The target is a DUF4262 domain-containing protein from Castellaniella.

Target sequence: MSTPISEQQRNQIKLQGFLEDKLRWHDYTHIAVDDEELLLAERFVHTVGRARAGKPELIVTGCADPQRAMDLISDVVAYEDRTGVLVDGQRLTASEARVSLLIRDVSTPFVREKRVAQATSRFGSGIRIFQVAWPDGGGCFPSDPGYDHAGHPQQALWGSQIDSSD

Starting minibinder: MRRRRILVGGRPKSPKDVNPEAWREYKRRYAEAHGAPPSEDEAFELFMDFLEERFGEEFARGFPEFEFDNPDDIDALLR

Here is the predicted structure of the unmutated complex.
Amino acid sequence: MSTPISEQQRNQIKLQGFLEDKLRWHDYTHIAVDDEELLLAERFVHTVGRARAGKPELIVTGCADPQRAMDLISDVVAYEDRTGVLVDGQRLTASEARVSLLIRDVSTPFVREKRVAQATSRFGSGIRIFQVAWPDGGGCFPSDPGYDHAGHPQQALWGSQIDSSD
Amino acid sequence: MRRRRILVGGRPKSPKDVNPEAWREYKRRYAEAHGAPPSEDEAFELFMDFLEERFGEEFARGFPEFEFDNPDDIDALLR
């Protein structure tokens, strides 16, 4: 007789099965981490499945509404599908909002292990990951001087280190 | 402890959001059944209705929540 499956293992199986079904029928799907223990800037939404087509997985941080994050991702996916490529540092205009988005390569061990583990485990440690960043009221992005960290919390995953926010 | 949750899914918006292999197979089966291929818009809506009928509305068009009682379980999923 096999050992009974714990509730944790049962929840993992349910999540994995749901992801497998989504990937069978959809080009990609989303995972949103809306964890009250995380600062808003650290909460995130990322894709799972773009890597099957050789495209980067996309991640958005700091969006209080996961649906808005998915809308931003959809605009970037539509652009990539139309043009064939995304590049680090690229600026894009969101389709309807006319807001400039910043695309940054965030393909680091930290992001693979601590933000997009589900995509990494499925598609390998060589996947590319791009962050879609959105500007504050002044048009600045998180790494810019003068960015409104308090009014527009958004964790930049690019740069040399994404250490604790001590 | 505060509530910790993960949402999975998101609504497909057009044929580009469908798995290409599944989309091609669905259109092929449609043509066999109806004698002609569907229009792009008609086929997408029929495909989404098929998913909803088979898997339910939340799978096909929603963003279901998965809750975990233990914070370490969420961390394990994210690691």

Every structure and effect on binding described here came from a predictive model, not from measurement.

## Step 1: Arg2 and Arg11

Mutating the binder's arginine 2 to lysine and arginine 11 to proline gave a predicted gain, and this design became the incumbent. Arg2 had rested against target Glu36, whereas Lys2 reached both Glu36 and Glu37, keeping a positive charge beside this acidic loop. Binder position 11 had no steady target contact in either form, though proline may have stiffened its loop. Neither mutation could be credited alone.

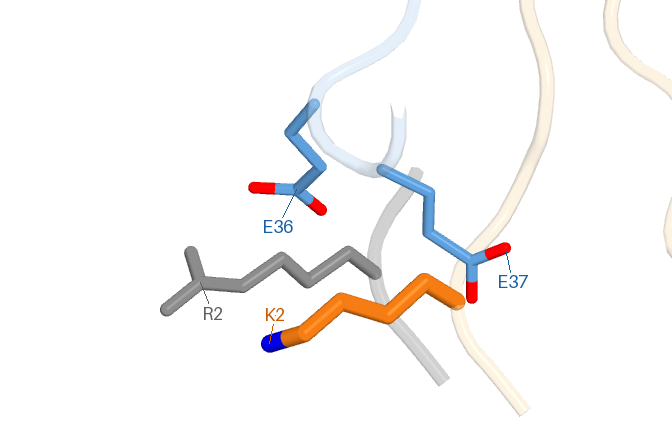
Arginine 2 to lysine by target Glu36 and Glu37, with the old side chain gray, the new one orange and target residues blue. Dashes in these pictures mark polar contacts in a single prediction; some don't hold up in repeat predictions, and the text doesn't count them.

## Step 2: Phe47

Changing binder phenylalanine 47 to threonine caused a large predicted loss. Phe47, in the second helix, had lain against target Trp25, while Thr47 made no lasting contact. A small polar side chain probably could not cover the broad indole ring.

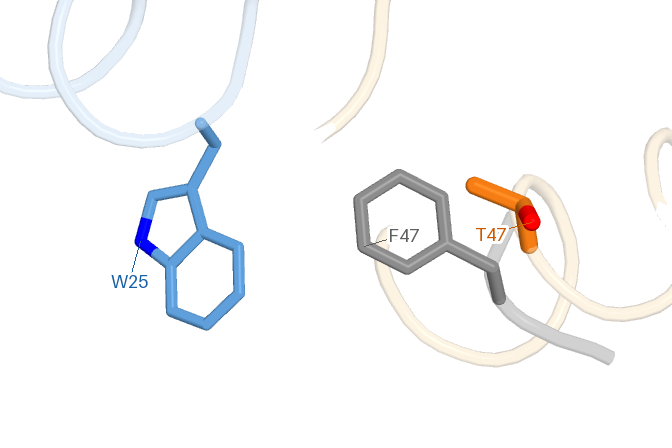
Phenylalanine 47 to threonine beside target Trp25.

## Step 3: Asn19 and Phe63

Asparagine 19 to aspartate with phenylalanine 63 to threonine also produced a large predicted loss. The binder's Asn19 had hydrogen-bonded to the backbone of target Leu23, Arg24 and Trp25; Asp19 merely leaned on Trp25. Aspartate lacks the amide that donates hydrogen bonds, which may have mattered. In another binder loop, Thr63 kept Phe63's contact with target Met70 but not Pro66. Either mutation could have been responsible.

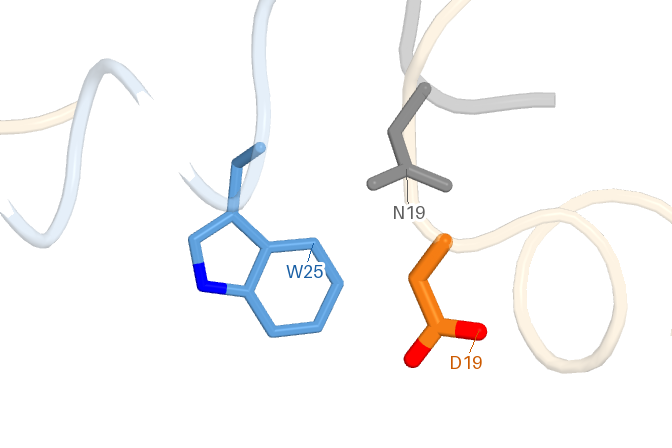
Asparagine 19 to aspartate near target Trp25, with the old binder overlaid on the new pose.

## Step 4: Asp17 and Arg54

The pairing of aspartate 17 to histidine and arginine 54 to glutamine led to a predicted loss. The binder's His17 kept the loop's backbone bond to target Asp27, added hydrogen bonds to Asp27 and Asp81, and touched Tyr28 and Val77. Binder Gln54 removed a positive charge near target Arg24. These apparent benefits left the result unexplained, although binder Leu77 did lose a hydrogen bond to target Gln118.

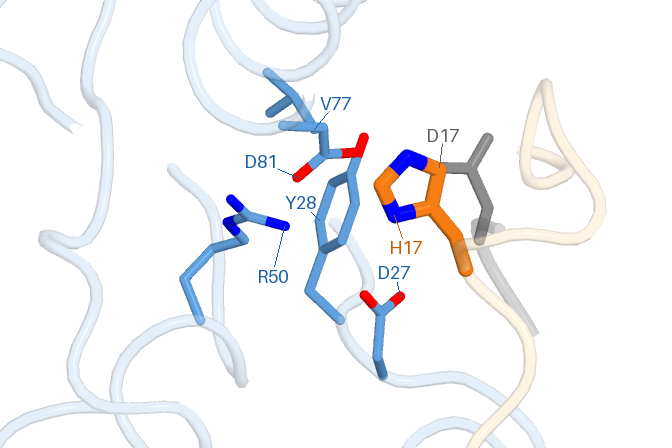
Aspartate 17 to histidine among target Asp27, Tyr28, Arg50, Val77 and Asp81.

## Step 5: Leu77

Leucine 77 to alanine, in the binder's last helix, brought a predicted gain and was carried forward. Leu77 had pressed against target Gln12 and Leu15. Ala77 gave up that packing, but its backbone now bonded to Gln16 as well as Gln118, and binder Asp69 met target Gln8. The smaller side chain plausibly let the helix settle against these polar residues.

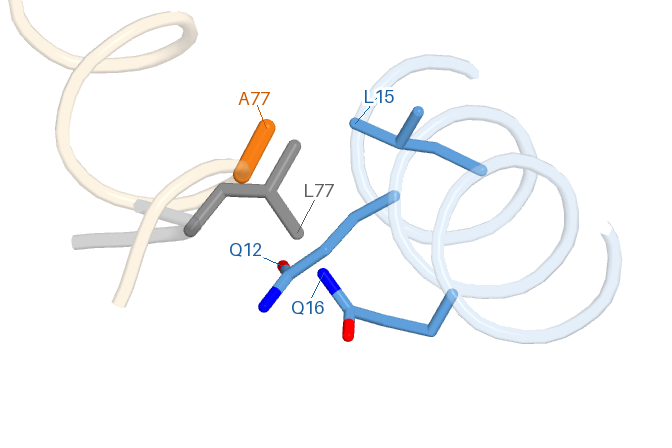
Leucine 77 to alanine near target Gln12, Leu15 and Gln16.

## Step 6: Asp17

A predicted loss followed from aspartate 17 to tyrosine alone. The binder's Tyr17 preserved the backbone bond to target Asp27 and added packing with Tyr28, so the contacts offered no clear cause. As with histidine, a ring had replaced a small acid, and perhaps the loop needed that size or charge.

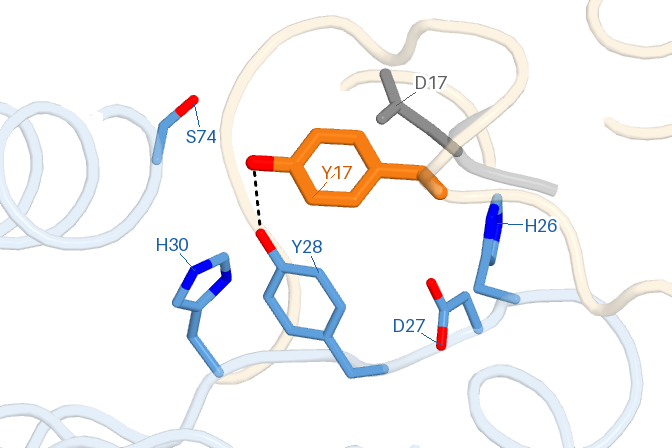
Aspartate 17 to tyrosine among target His26, Asp27, Tyr28, His30 and Ser74.

## Step 7: Asp17 and Glu53

Aspartate 17 to tyrosine, joined by glutamate 53 to arginine, registered a predicted loss against the incumbent. The binder's Tyr17 touched target Tyr28 and Val77 and hydrogen-bonded to Asp81, which also formed a salt bridge with binder Lys16. Binder position 53 had no steady contact before or after. Extra contacts again failed to help.

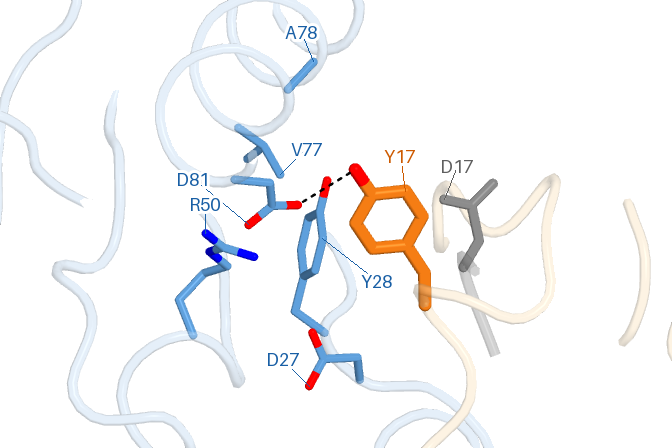
Aspartate 17 to tyrosine with target Asp27, Tyr28, Arg50, Val77, Ala78 and Asp81.

## Step 8: Ala76

Alanine 76 to arginine left predicted binding essentially unchanged, and the incumbent stayed. In the binder's last helix, Ala76 had only grazed target Gln12, while Arg76 lay against it. The position seemed to tolerate a long side chain without profiting from it.

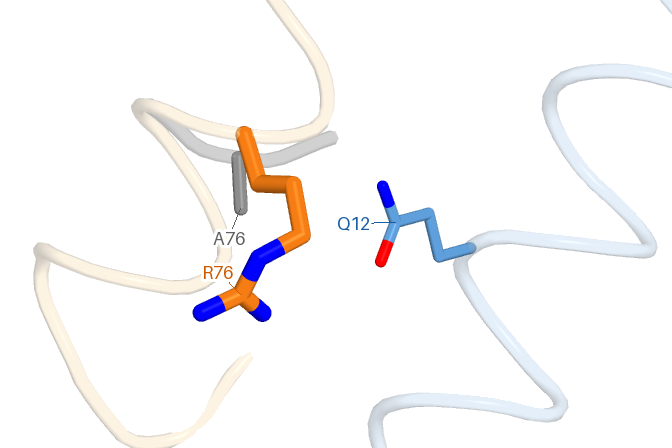
Alanine 76 to arginine beside target Gln12.

## Step 9: Phe63 and Ala76

Combining phenylalanine 63 to serine with alanine 76 to arginine yielded a predicted loss. The binder's Phe63 had covered target Gln67 and Met70, but Ser63 scarcely reached Gln67. Binder Arg76 made a backbone hydrogen bond to target Gln12. Since Arg76 alone had been neutral, the missing aromatic ring was the likelier cause, consistent with step 3.

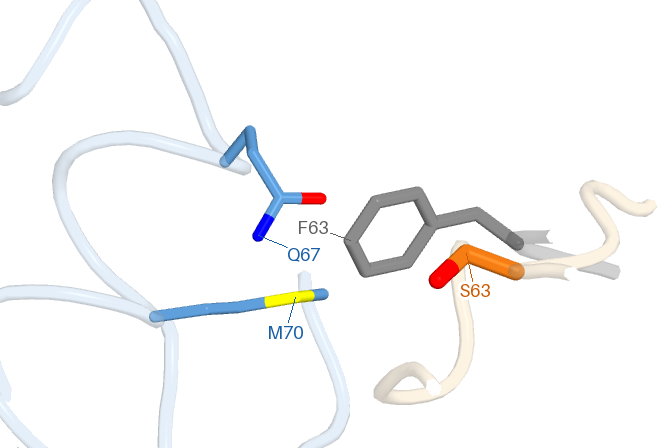
Phenylalanine 63 to serine by target Gln67 and Met70.

## Step 10: Pro64

For proline 64 to valine, the prediction was a loss. Both binder residues sat against target Phe18, and binder Leu7 gained contact with target Pro66, so lost packing was no evident explanation. Proline's constrained backbone may have held the loop in shape between binder Phe63 and Phe66.

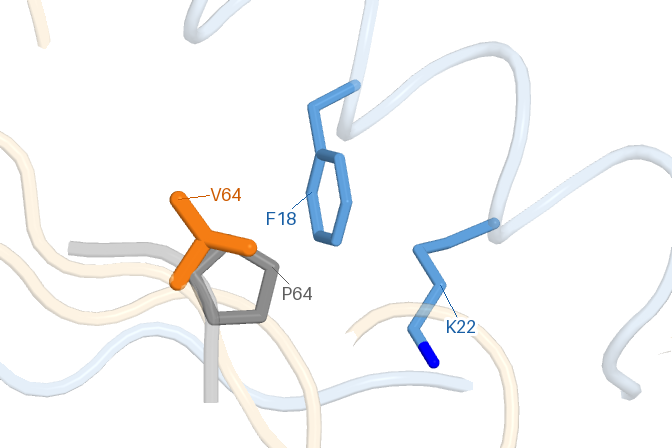
Proline 64 to valine near target Phe18 and Lys22.

## Step 11: Pro64 and Ala76

Proline 64 to valine plus alanine 76 to arginine came out as a predicted loss too. The binder's Val64 still met target Phe18, and Arg76 bonded through its backbone to target Gln12. However, binder Phe66 came away from target Phe18, and binder Asp69 from target Gln8. Given the single mutations, valine was the stronger suspect.

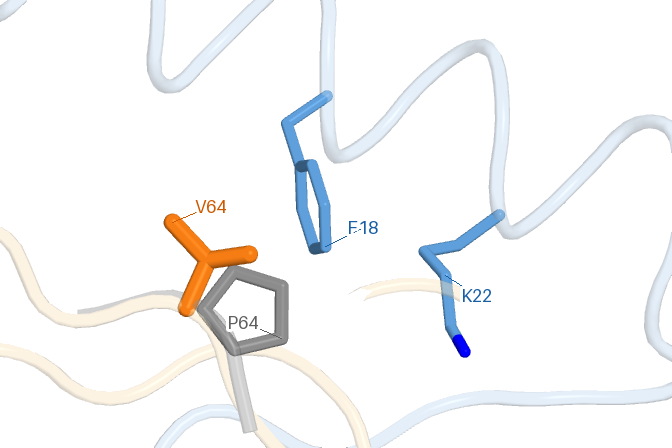
Proline 64 to valine, in the design with Arg76, by target Phe18 and Lys22.

## Step 12: Asp17 and Pro64

Together, aspartate 17 to tyrosine and proline 64 to valine resulted in a predicted loss, as each had separately. The binder's Tyr17 reached target Tyr28, Val77 and Asp81, and Val64 stayed on target Phe18. Binder Asn19 lost its bond to the backbone of target Arg24, possibly reflecting a disturbed loop.

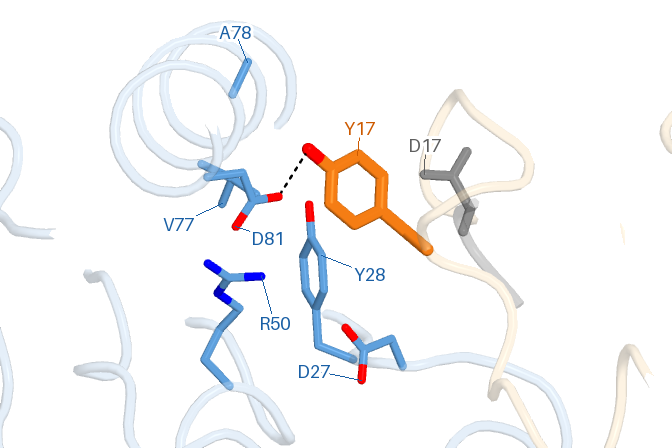
Aspartate 17 to tyrosine, in the design with Val64, near target Asp27, Tyr28, Arg50, Val77, Ala78 and Asp81.

## Step 13: Asp17 and Ala76

With aspartate 17 to tyrosine and alanine 76 to arginine, the model predicted a loss. The binder's Tyr17 nestled against target Asp27, Tyr28 and Val77, while Arg76 made its backbone bond to target Gln12. The otherwise neutral arginine apparently could not offset the tyrosine.

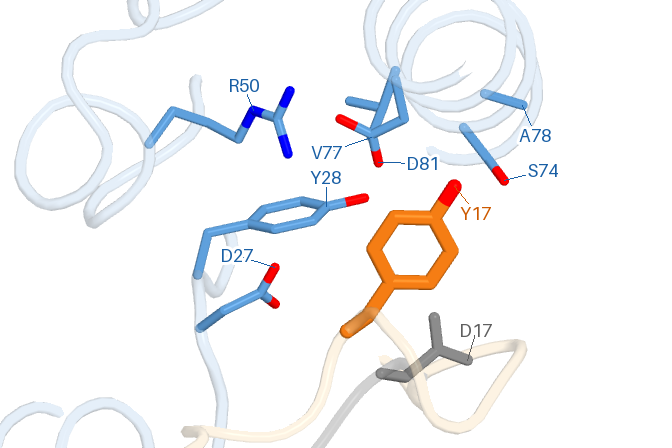
Aspartate 17 to tyrosine among target Asp27, Tyr28, Arg50, Ser74, Val77, Ala78 and Asp81.

## Step 14: Lys16

Lysine 16 to arginine incurred a predicted loss. The binder's Lys16, in a loop, had just brushed target Asp27; Arg16 lay against Asp81 instead, without a salt bridge. The charge was conserved, and the contacts did not account for the result.

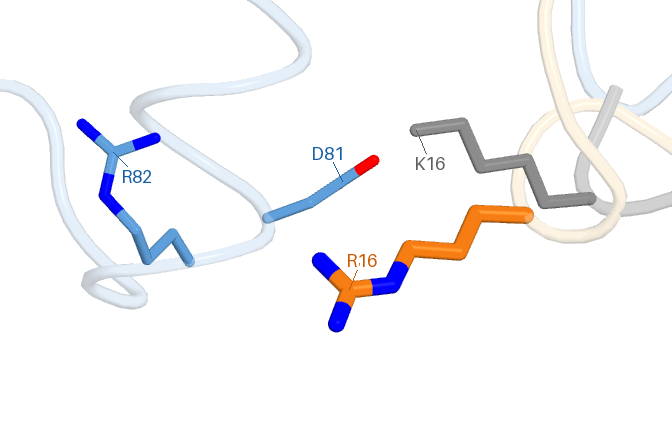
Lysine 16 to arginine near target Asp81 and Arg82.

## Step 15: Phe50

Replacing phenylalanine 50 with aspartate meant a predicted loss. Phe50, in the binder's second helix, had helped enclose target Trp25, whereas Asp50 held no steady contact. Binder Arg54 now touched Trp25, but presumably could not replace the aromatic ring.

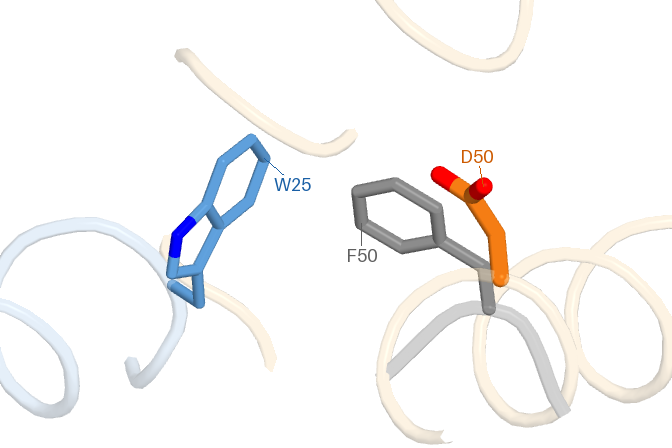
Phenylalanine 50 to aspartate beside target Trp25.

## What the predictions favor

The best design came from step 5, carrying Lys2, Pro11 and Ala77, a large predicted gain over the start.

Final minibinder: MKRRRILVGGPPKSPKDVNPEAWREYKRRYAEAHGAPPSEDEAFELFMDFLEERFGEEFARGFPEFEFDNPDDIDAALR

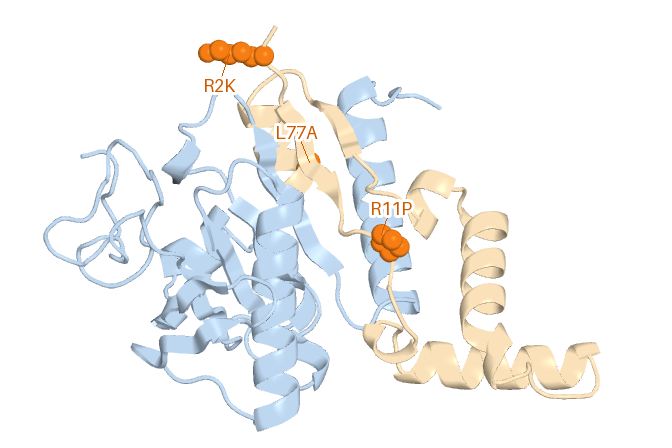
The final complex, with the target pale blue, the binder pale orange and side chains differing from the start as orange spheres.

The predictions favored a hydrophobic enclosure for target Trp25, supplied by binder Ala22, Phe47, Phe50, Leu51 and Phe55, with Asn19 bonding to the nearby target backbone. They also favored binder Phe63 against target Gln67 and Met70, Pro64 against target Phe18, and a small residue at binder position 77, whose backbone reached target Gln16 and Gln118.

Other modelled contacts were never mutated in isolation. Binder Lys2, Arg4 and Arg5 formed salt bridges with target Glu37, Asp35 and Asp34, the binder's first strand paired with the target backbone, and binder Phe59 and Phe66 flanked target Phe18.

The predictions argued against small polar replacements at binder positions 47, 50 and 63, valine at 64, arginine at 16 and rings at 17, even when these added contacts.